# Shaping a minibinder for triosephosphate isomerase

The target is triosephosphate isomerase from *Archaeoglobus fulgidus*: MRKMGVVIINFKAYKEGFGKRALELAKIAENVASRCDEYVGIAVSFLDLPVIAREVSIDVYAQHVDAVGFGSHTGRINADMIAEYGAKGSLVNHSERRLKLADIEFNVSRLRELGLTSVVCTNNVPTTAAAAALNPDFVAVEPPELIGSGIPVSKAEPEVVENSVKAAKEVNKSVRVLCGAGITTHEDYVKALELGAEGVLLASGVVKAEDQKRALEELVGLL

The starting binder is: MSLEDLLRRDRNNLKNLKKVVRRKAERYAVRSGELLKELAKLGIEVSTESYPSAFFIGEKSVEESIKEYIEAIKILNERIRKLEEKIKEKKKQ

Modelled complex:
Amino acid sequence: MRKMGVVIINFKAYKEGFGKRALELAKIAENVASRCDEYVGIAVSFLDLPVIAREVSIDVYAQHVDAVGFGSHTGRINADMIAEYGAKGSLVNHSERRLKLADIEFNVSRLRELGLTSVVCTNNVPTTAAAAALNPDFVAVEPPELIGSGIPVSKAEPEVVENSVKAAKEVNKSVRVLCGAGITTHEDYVKALELGAEGVLLASGVVKAEDQKRALEELVGLL
Amino acid sequence: MSLEDLLRRDRNNLKNLKKVVRRKAERYAVRSGELLKELAKLGIEVSTESYPSAFFIGEKSVEESIKEYIEAIKILNERIRKLEEKIKEKKKQ
């Protein structure tokens, strides 16, 4: 029996994933999701999130939330705000937006209270175990030296993936582990699943592809 | 998920994390008296009787990971305390 995998596409701040192009890519992701068994989610810029969340049926994530409530927090965007605009979850502690462990816990708890999905990003086996203890929905392991490199973590450091899954499950059997960094091909995706991840978190392999639809179709095995 | 379900899961995760920390400290012969004292305060008793014969010697990277686990344990303890209070208040209504 084949397991359904999870694919979350982080648009980051790429021009190819912003504004009109972000909406176009969101529609592509929705189309691909309708033709495969994989879960497909997208993490978009705050500026695009309200529009995209209304325009597509797939889950739309924020890329970050600040660990604050409403109040005197100029420039901050909290979990309550993204929930009101139709987000279904958020990435937390991405390597490009690190948080203290207490702030990770705050966000995990608040996202849960709001019925939203938390995806906590980590960069090694010990931090993966610590994050898992806080009971997020997902932990995504992303070694920072491989992010944006085009070298998949499932190939370059397969033991990090395997050991992260083992460490997370030893602490919290319910947590789901995603594999990040450098994932571009169907083979990379399948290898991540073989190593025990339940899916992948990726960015440039789809967002910056010359043919975004074909890149995503290839990743999930529709070609 | 109910408050009671969240509390049960947090307690279980805490128990598992404490076991992981204790095993790691013993396996790698962690020698930091400060860390061992902090672990003891959290109810984690590390056996140092095997240290001369330990298979591994404590490393800074191992000690740094234990500091992160200690922080997670403290955060979980506080979260559990808050959940217990919320459940107590709910029952008074």
């Amino acid at each position: 029996m084949r397991k359904m995998g999870v694919v979350i596409i982080n648009f980051k701040a790429y021009k190819e994933g912003f504004g009109k192009r972000a909406l176009e890519l969101a529609k592509i992701a929705e189309n691909v999701a309708s033709r495969c068994d994989e879960y497909v989610g997208i993490a978009v810029s705050f500026l695009d999130l309200p529009v995209i969340a209304r325009e597509v049926s797939i889950d739309v994530y924020a890329q970050h939330v600040d660990a604050v409530g409403f109040g005197s927090h100029t420039g901050r965007i909290n979990a309550d705000m993204i929930a009101e605009y139709g987000a279904k979850g958020s990435l937390v502690n991405h390597s490009e937006r690190r948080l203290k462990l207490a702030d990770i816990e705050f966000n995990v708890s608040r996202l849960r209270e709001l019925g939203l999905t938390s995806v906590v990003c980590t960069n090694n086996v010990p931090t993966t175990a610590a994050a898992a203890a806080l009971n997020p929905d997902f932990v995504a392991v992303e070694p920072p030296e491989l992010i944006g490199s085009g070298i998949p973590v499932s190939k370059a450091e397969p033991e990090v993936v395997e050991n992260s899954v083992k460490a997370a499950k030893e602490v919290n059997k319910s947590v789901r582990v995603l594999c990040g960094a450098g994932i571009t091909t169907h083979e990379d995706y399948v290898k991540a699943l073989e190593l025990g991840a339940e899916g992948v978190l990726l960015a440039s392999g789809v967002v910056k592809a010359e043919d975004q639809k074909r890149a995503l179709e290839e990743l999930v095995g529709l070609l | 998920m109910s408050l009671e379900d969240l509390l049960r899961r947090d307690r279980n995760n805490l128990k598992n994390l404490k076991k992981v920390v204790r095993r790691k400290a013993e396996r790698y012969a962690v020698r930091s008296g400060e860390l061992l004292k902090e672990l003891a305060k959290l109810g984690i008793e590390v056996s140092t009787e095997s240290y001369p014969s330990a298979f591994f010697i404590g490393e800074k990277s191992v000690e740094e990971s234990i500091k992160e686990y200690i922080e997670a344990i403290k955060i979980l303890n506080e979260r559990i305390r808050k959940l217990e209070e919320k459940i107590k208040e709910k029952k008074k209504q």

Every structure and binding change described here is a computed prediction, not a measurement.

## The two contact helices

The first candidate has histidine in place of Asn13 and alanine in place of both Arg23 and Glu68. On the binder's first helix, Asn13 hydrogen-bonds to the backbone of target Ala133 and touches target Asn172, while Arg23 forms a salt bridge with target Glu170. On the third helix, Glu68 rests against target Thr127 and Ala130. Predicted affinity stands far below that of the parent, here the starting design. No reliable bound arrangement emerges. Disturbing three separate contacts may be too much, though their shares of the loss cannot be separated.

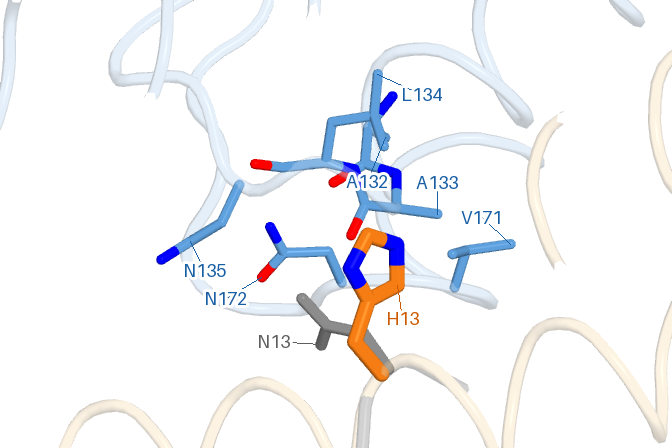
Histidine in place of Asn13, overlaid on the parent's pose near target Ala133 and Asn172, with the old side chain gray, the new one orange and target residues blue. The close-ups each come from a single predicted structure, whose polar contacts are dashed; the text counts only contacts that most of the models share.

The next candidate has alanine in place of Glu71, proline in place of Ala72 and phenylalanine in place of Ile75. All three original residues lie near target Leu101: Glu71 leans on it, Ala72 grazes it and target Ala130, and Ile75 fits against it and target Ala102 and Glu105. The replacements leave the binder's predicted hold much looser, with its placement uncertain. Proline cannot donate a backbone hydrogen bond and may distort the third helix, while the ring could crowd the site.

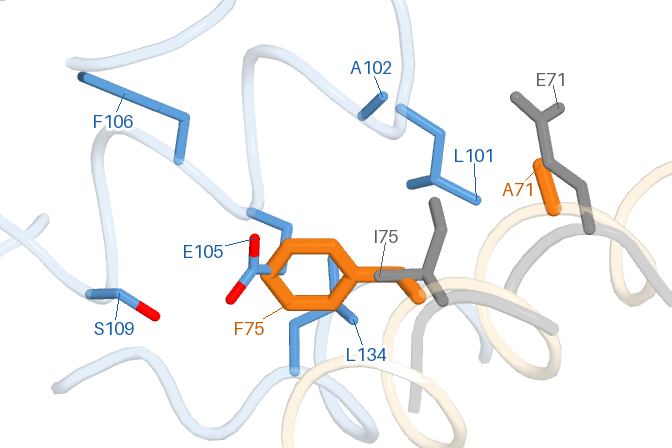
Phenylalanine in place of Ile75 and alanine in place of Glu71, overlaid on the parent's pose near target Leu101, Ala102 and Glu105.

Now consider lysine in place of Gly33, which sits on the second helix without lasting target contact, and leucine in place of Glu68, the neighbor of target Thr127 and Ala130. The pair makes predicted binding stronger, and this candidate becomes the parent. Leu68 touches the same two residues, and Lys33 stays clear of the target. Leucine plausibly suits their methyl groups better than a carboxylate does. Lysine also favors a helix more than glycine, so either replacement could contribute.

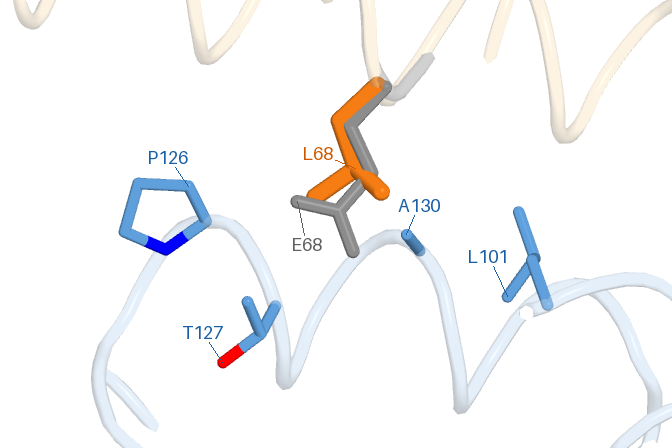
Leucine in place of Glu68, beside target Thr127 and Ala130.

## Around target Arg112 and Ala133

Tyrosine in place of Leu6 comes with aspartate in place of Asn16 and lysine in place of Glu71. In the parent, Leu6 lies against target Arg112, Asn16 hydrogen-bonds to the backbone of target Glu170 and Val171, and Glu71 touches target Leu101. The candidate is predicted to be a far worse binder than the parent, and the model cannot place it with confidence. One possible cause is that aspartate lacks the amide group with which asparagine can donate hydrogen bonds to backbone carbonyls.

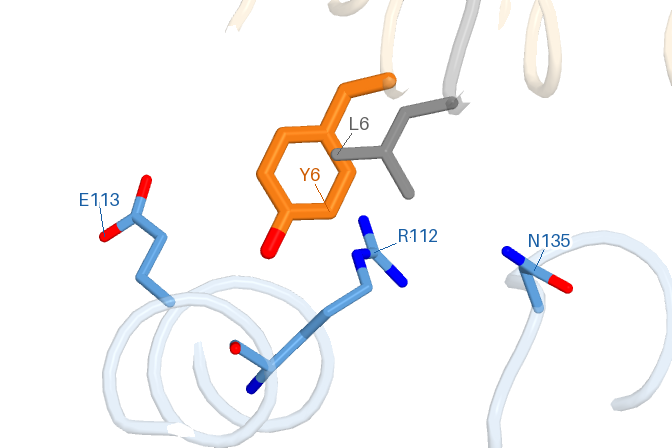
Tyrosine in place of Leu6, near target Arg112, Glu113 and Asn135.

Another candidate has alanine in place of Leu6, the partner of target Arg112, and arginine in place of Tyr69, whose ring covers target Pro126, Ala129 and Ala130. Its computed affinity falls far below the parent's, and no dependable complex is found. Alanine probably offers too little surface to the arginine, and a flexible, charged side chain seems ill suited to a patch of proline and alanines.

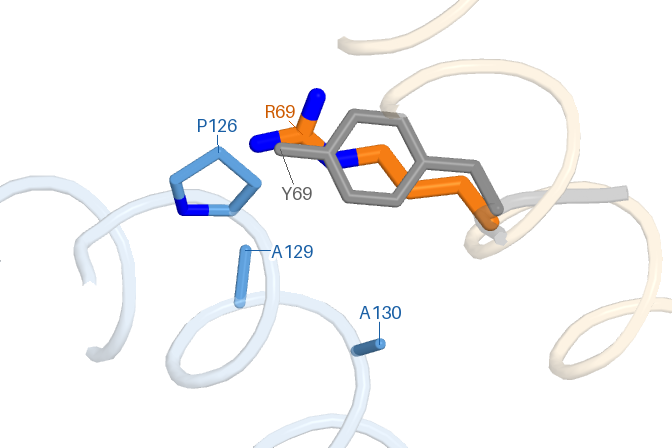
Arginine in place of Tyr69, beside target Pro126, Ala129 and Ala130.

The same two positions change again, with phenylalanine in place of both Leu6 and Tyr69. Glutamate is also put in place of Lys86, which forms a salt bridge with target Glu113. These replacements leave the modelled hold much looser, without a well-defined pose. The charge reversal could turn an attraction into a repulsion, and a ring may fit poorly at position 6. The result does not judge any one replacement alone.

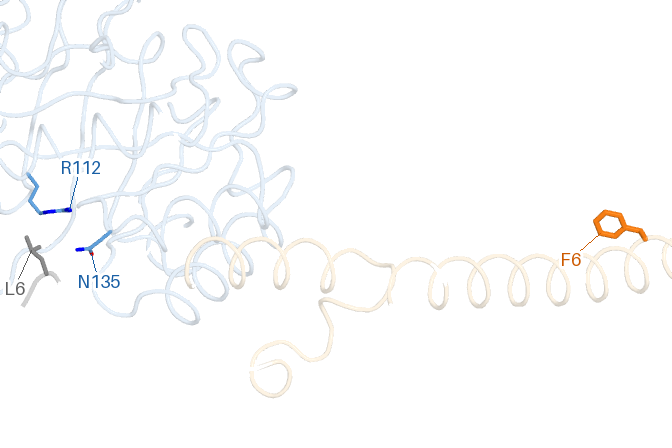
Phenylalanine in place of Leu6, overlaid on the parent's pose near target Arg112 and Asn135.

Next, tyrosine stands in place of both Leu6, beside target Arg112, and Asn13, which bonds to the backbone of target Ala133. This makes predicted binding far weaker, and the binder's position is unresolved. Both candidates with a ring at position 13 fare badly, suggesting that a compact amide suits this close approach to the target's backbone, although neither tests the position alone.

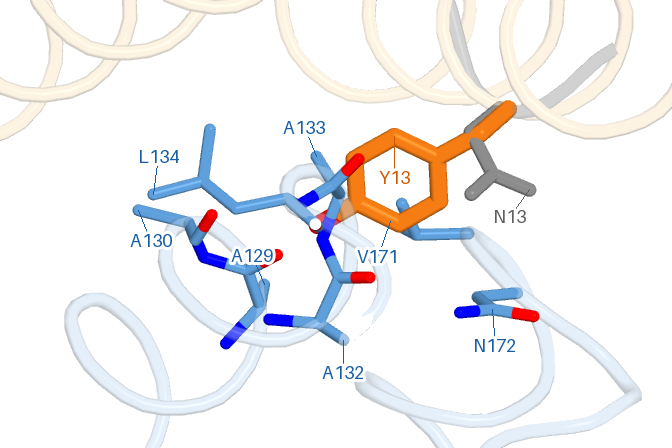
Tyrosine in place of Asn13, overlaid on the parent's pose near target Ala133, Val171 and Asn172.

## Around target Val171 and Glu105

This candidate has lysine in place of Asn16, isoleucine in place of Val20 and glutamate in place of Leu68. In the parent, Asn16 bonds to the backbone of target Glu170 and Val171, Val20 touches target Glu170, and Leu68 meets target Thr127 and Ala130. The model makes it a much worse binder than the parent.

Lys16 still touches target Val171 but forms neither hydrogen bond. Ile20 keeps its contact, while Glu68 reaches only target Thr127. Binder Asn13 and Leu17 also lose their packing against target Ala133 and Val171, respectively. A new hydrogen bond from binder Arg9 to target Ser174 apparently cannot make up for the poorer fit along both helices.

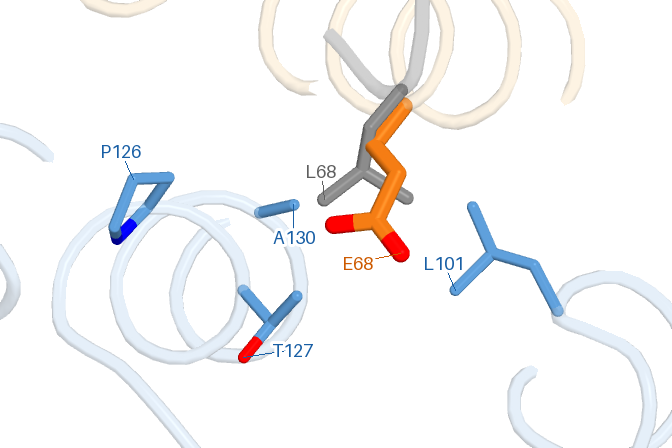
Glutamate in place of Leu68, near target Thr127 and Ala130.

Methionine in place of Asn16 is then paired with isoleucine in place of Arg79. Asn16 supplies the backbone bonds just described. Arg79, on the third helix, forms a salt bridge with target Glu105 and hydrogen-bonds to target Ser109 and the backbone of target Leu134, despite the like charge of target Arg112 nearby. Expected affinity stands far below that of the parent, with no trustworthy pose. Neither nonpolar side chain can reproduce these polar links, which likely explains the loss.

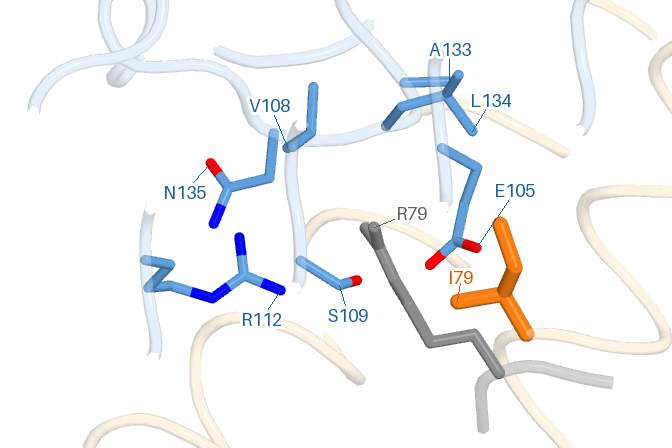
Isoleucine in place of Arg79, overlaid on the parent's pose near target Glu105, Ser109 and Leu134.

The following candidate has alanine in place of Leu17, tyrosine in place of Val20 and phenylalanine in place of Lys86. The original residues meet target Val171, Glu170 and Glu113, respectively. The changes leave the predicted grip much looser and the docking uncertain. A salt bridge is no longer possible at position 86, and the first helix may seat badly with less bulk at 17 and more at 20.

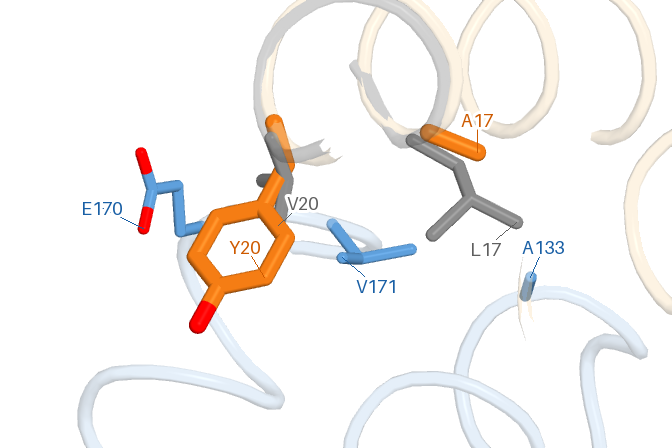
Tyrosine in place of Val20 and alanine in place of Leu17, overlaid on the parent's pose near target Ala133, Glu170 and Val171.

## The binder's loop and the patch around target Pro126

In the loop before the third helix, alanine is put in place of Ser50, aspartate in place of Ser53 and proline in place of Phe56. None of the three has a persistent contact with the target. Together the replacements make computed binding stronger, and all are carried into the new parent. The new residues also stay off the target, so contacts do not explain the gain. An effect on the loop's shape or stiffness is possible.

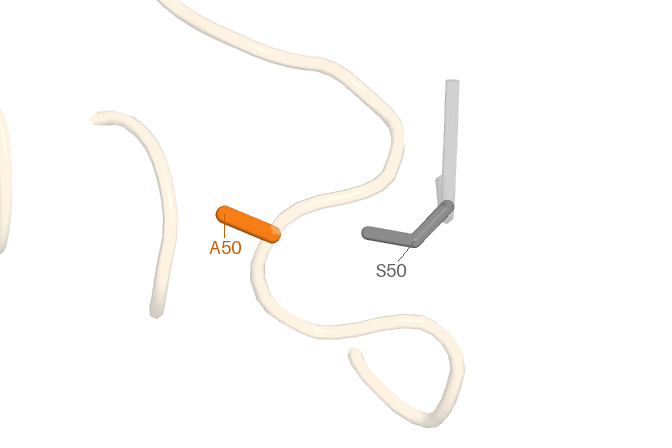
Alanine in place of Ser50, with the earlier binder overlaid on the new pose and no target residue close enough to draw.

Serine in place of Arg23 is combined with asparagine in place of Ser65. Arg23 pairs with target Glu170, and Ser65 touches target Pro126. This candidate is a worse binder than the parent in the prediction. Asn65 keeps the proline contact, but Ser23 has no steady partner. The missing salt bridge is the likelier cause, since serine has neither the reach nor the charge of arginine.

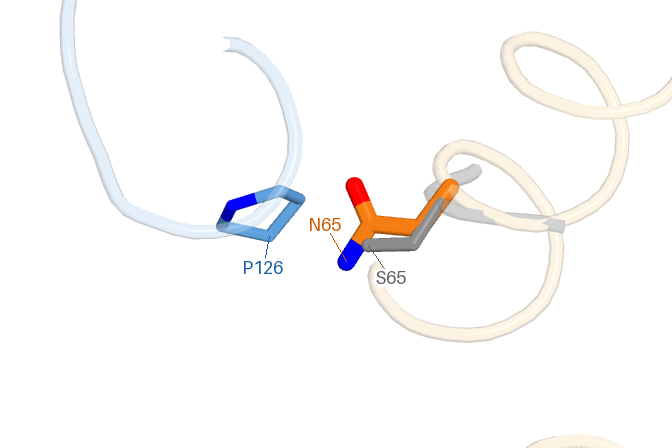
Asparagine in place of Ser65, beside target Pro126.

Next comes glutamate in place of both Lys37 and Lys60, neither of which engages the target, with phenylalanine in place of Tyr69, the cover for target Pro126, Ala129 and Ala130. Predicted affinity stands about level with that of the parent, which is retained. Phe69 keeps all three contacts, the glutamates make none, and binder Arg9 gains packing against target Asn135. The tyrosine hydroxyl appears dispensable, so the earlier large loss with Phe69 more likely arose from the replacements at 6 and 86.

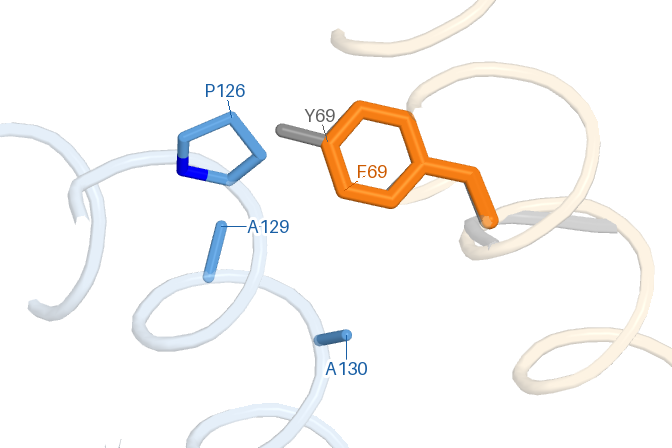
Phenylalanine in place of Tyr69, against target Pro126, Ala129 and Ala130.

Phenylalanine in place of Tyr69 returns at the same patch, now with lysine in place of Arg22 and glutamate in place of Ser61, both out of steady contact with the target. This set leaves the modelled hold tighter, and the candidate becomes the parent. Phe69 again covers all three target residues, binder Arg9 again settles against target Asn135, and Lys22 and Glu61 stay off the target. Because the previous candidate shows the same contacts, the difference presumably lies in the accompanying replacements, perhaps through charge or helix stability.

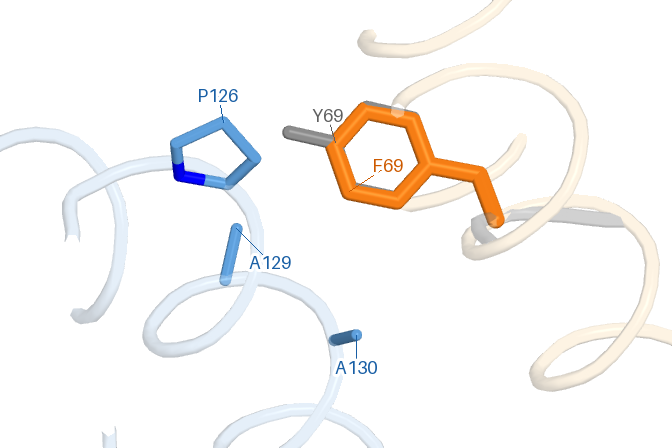
Phenylalanine in place of Tyr69, with target Pro126, Ala129 and Ala130 alongside.

## The nonpolar contacts and their neighbors

Serine in place of Leu17, which rests on target Val171, accompanies methionine in place of Phe69, which spans target Pro126, Ala129 and Ala130. The pair makes predicted binding much weaker. Ser17 only brushes target Ala133 and Val171, and Met69 keeps the two alanines but loses the proline. Binder Ile75 gains contact with target Leu134. However, binder Arg9 and Asn13 lose packing against target Asn135 and Ala133, and binder Asn16 loses its bond to target Glu170. The nonpolar side chains may therefore help position the polar ones.

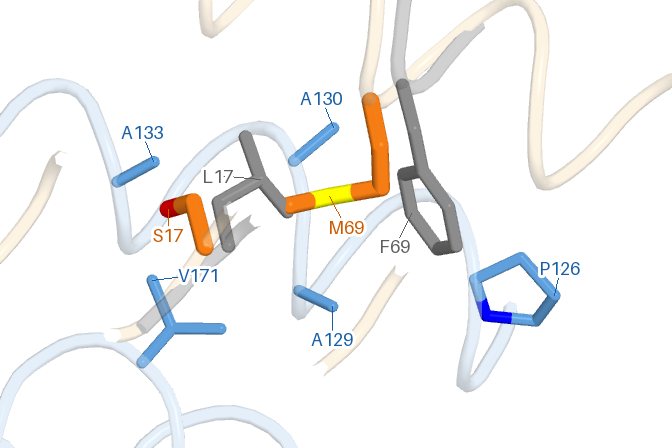
Methionine in place of Phe69 and serine in place of Leu17, near target Pro126, Ala129, Ala130, Ala133 and Val171.

Another candidate has aspartate in place of both Glu71 and Ala72, which lie by target Leu101, and glutamate in place of Arg79, the salt-bridge partner of target Glu105. It is expected to be a far worse binder than the parent, and no convincing complex forms in the model. Glu79 would probably repel target Glu105, while Asp72 would bring a charge into a close, nonpolar space.

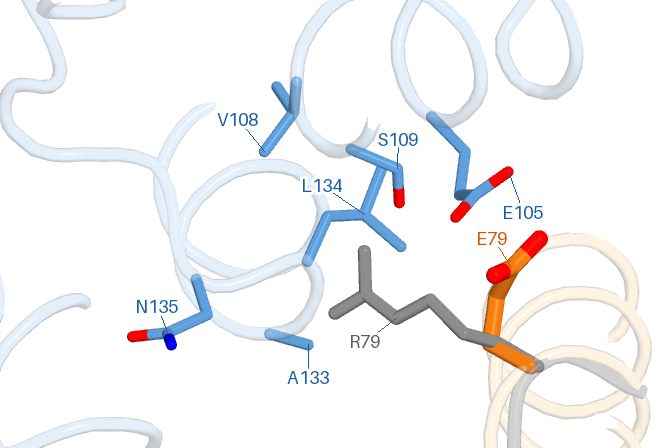
Glutamate in place of Arg79, overlaid on the parent's pose near target Glu105, Ser109 and Leu134.

Glutamate in place of both Leu6 and Ile75 is tested with phenylalanine in place of Tyr28. Leu6 touches target Arg112, Ile75 touches target Leu101, Ala102 and Glu105, and Tyr28 has no regular target contact. Computed affinity stands far below that of the parent, with the binder's placement in doubt. Any attraction between Glu6 and the target's arginine may be outweighed by setting Glu75 against nonpolar residues and a like charge.

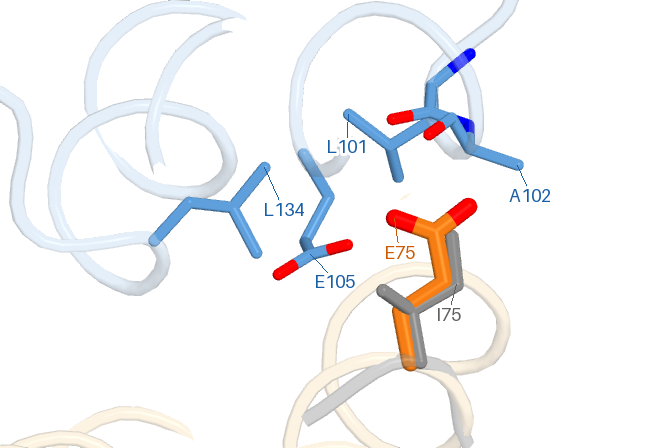
Glutamate in place of Ile75, overlaid on the parent's pose near target Leu101, Ala102 and Glu105.

## What the target asks of a binder

The best design carries Lys22, Lys33, Ala50, Asp53, Pro56, Glu61, Leu68 and Phe69. It is predicted to bind far better than the start, with a confidently modelled interface, although only Leu68 and Phe69 among its replacements touch the target.

Its sequence is: MSLEDLLRRDRNNLKNLKKVVKRKAERYAVRSKELLKELAKLGIEVSTEAYPDAFPIGEKEVEESIKLFIEAIKILNERIRKLEEKIKEKKKQ

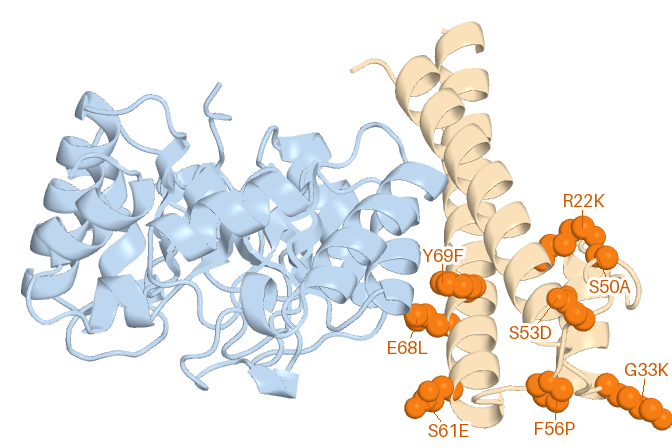
The whole final complex, with the target pale blue, the binder pale orange and side chains that differ from the start as orange spheres.

Since every candidate combines replacements, preferences at single positions are inferences. The predictions favor nonpolar cover for the target's Pro126, Thr127, Ala129 and Ala130, supplied by binder Leu68 and an aromatic ring at 69. They also favor medium-sized aliphatic side chains elsewhere: binder Leu6 against target Arg112, Leu17 against target Val171, Leu76 against target Ala133, and Ile75 against target Leu101 and Ala102.

Among polar contacts, the predictions favor compact amides at binder positions 13 and 16 for the exposed backbone of target Ala133, Glu170 and Val171, with binder Arg9 reaching target Asn135. Long, positive side chains at binder positions 23, 79 and 86 complement target Glu170, Glu105 and Glu113, and Arg79 adds two hydrogen bonds.

The predictions disfavor designs that remove or reverse those charges, put rings at 6, 13, 20 or 75, shrink Leu17, or bring proline or charge into the close packing around 69, 72 and 75. They favor keeping the polar links intact while refining the nonpolar patch and the binder's supporting structure.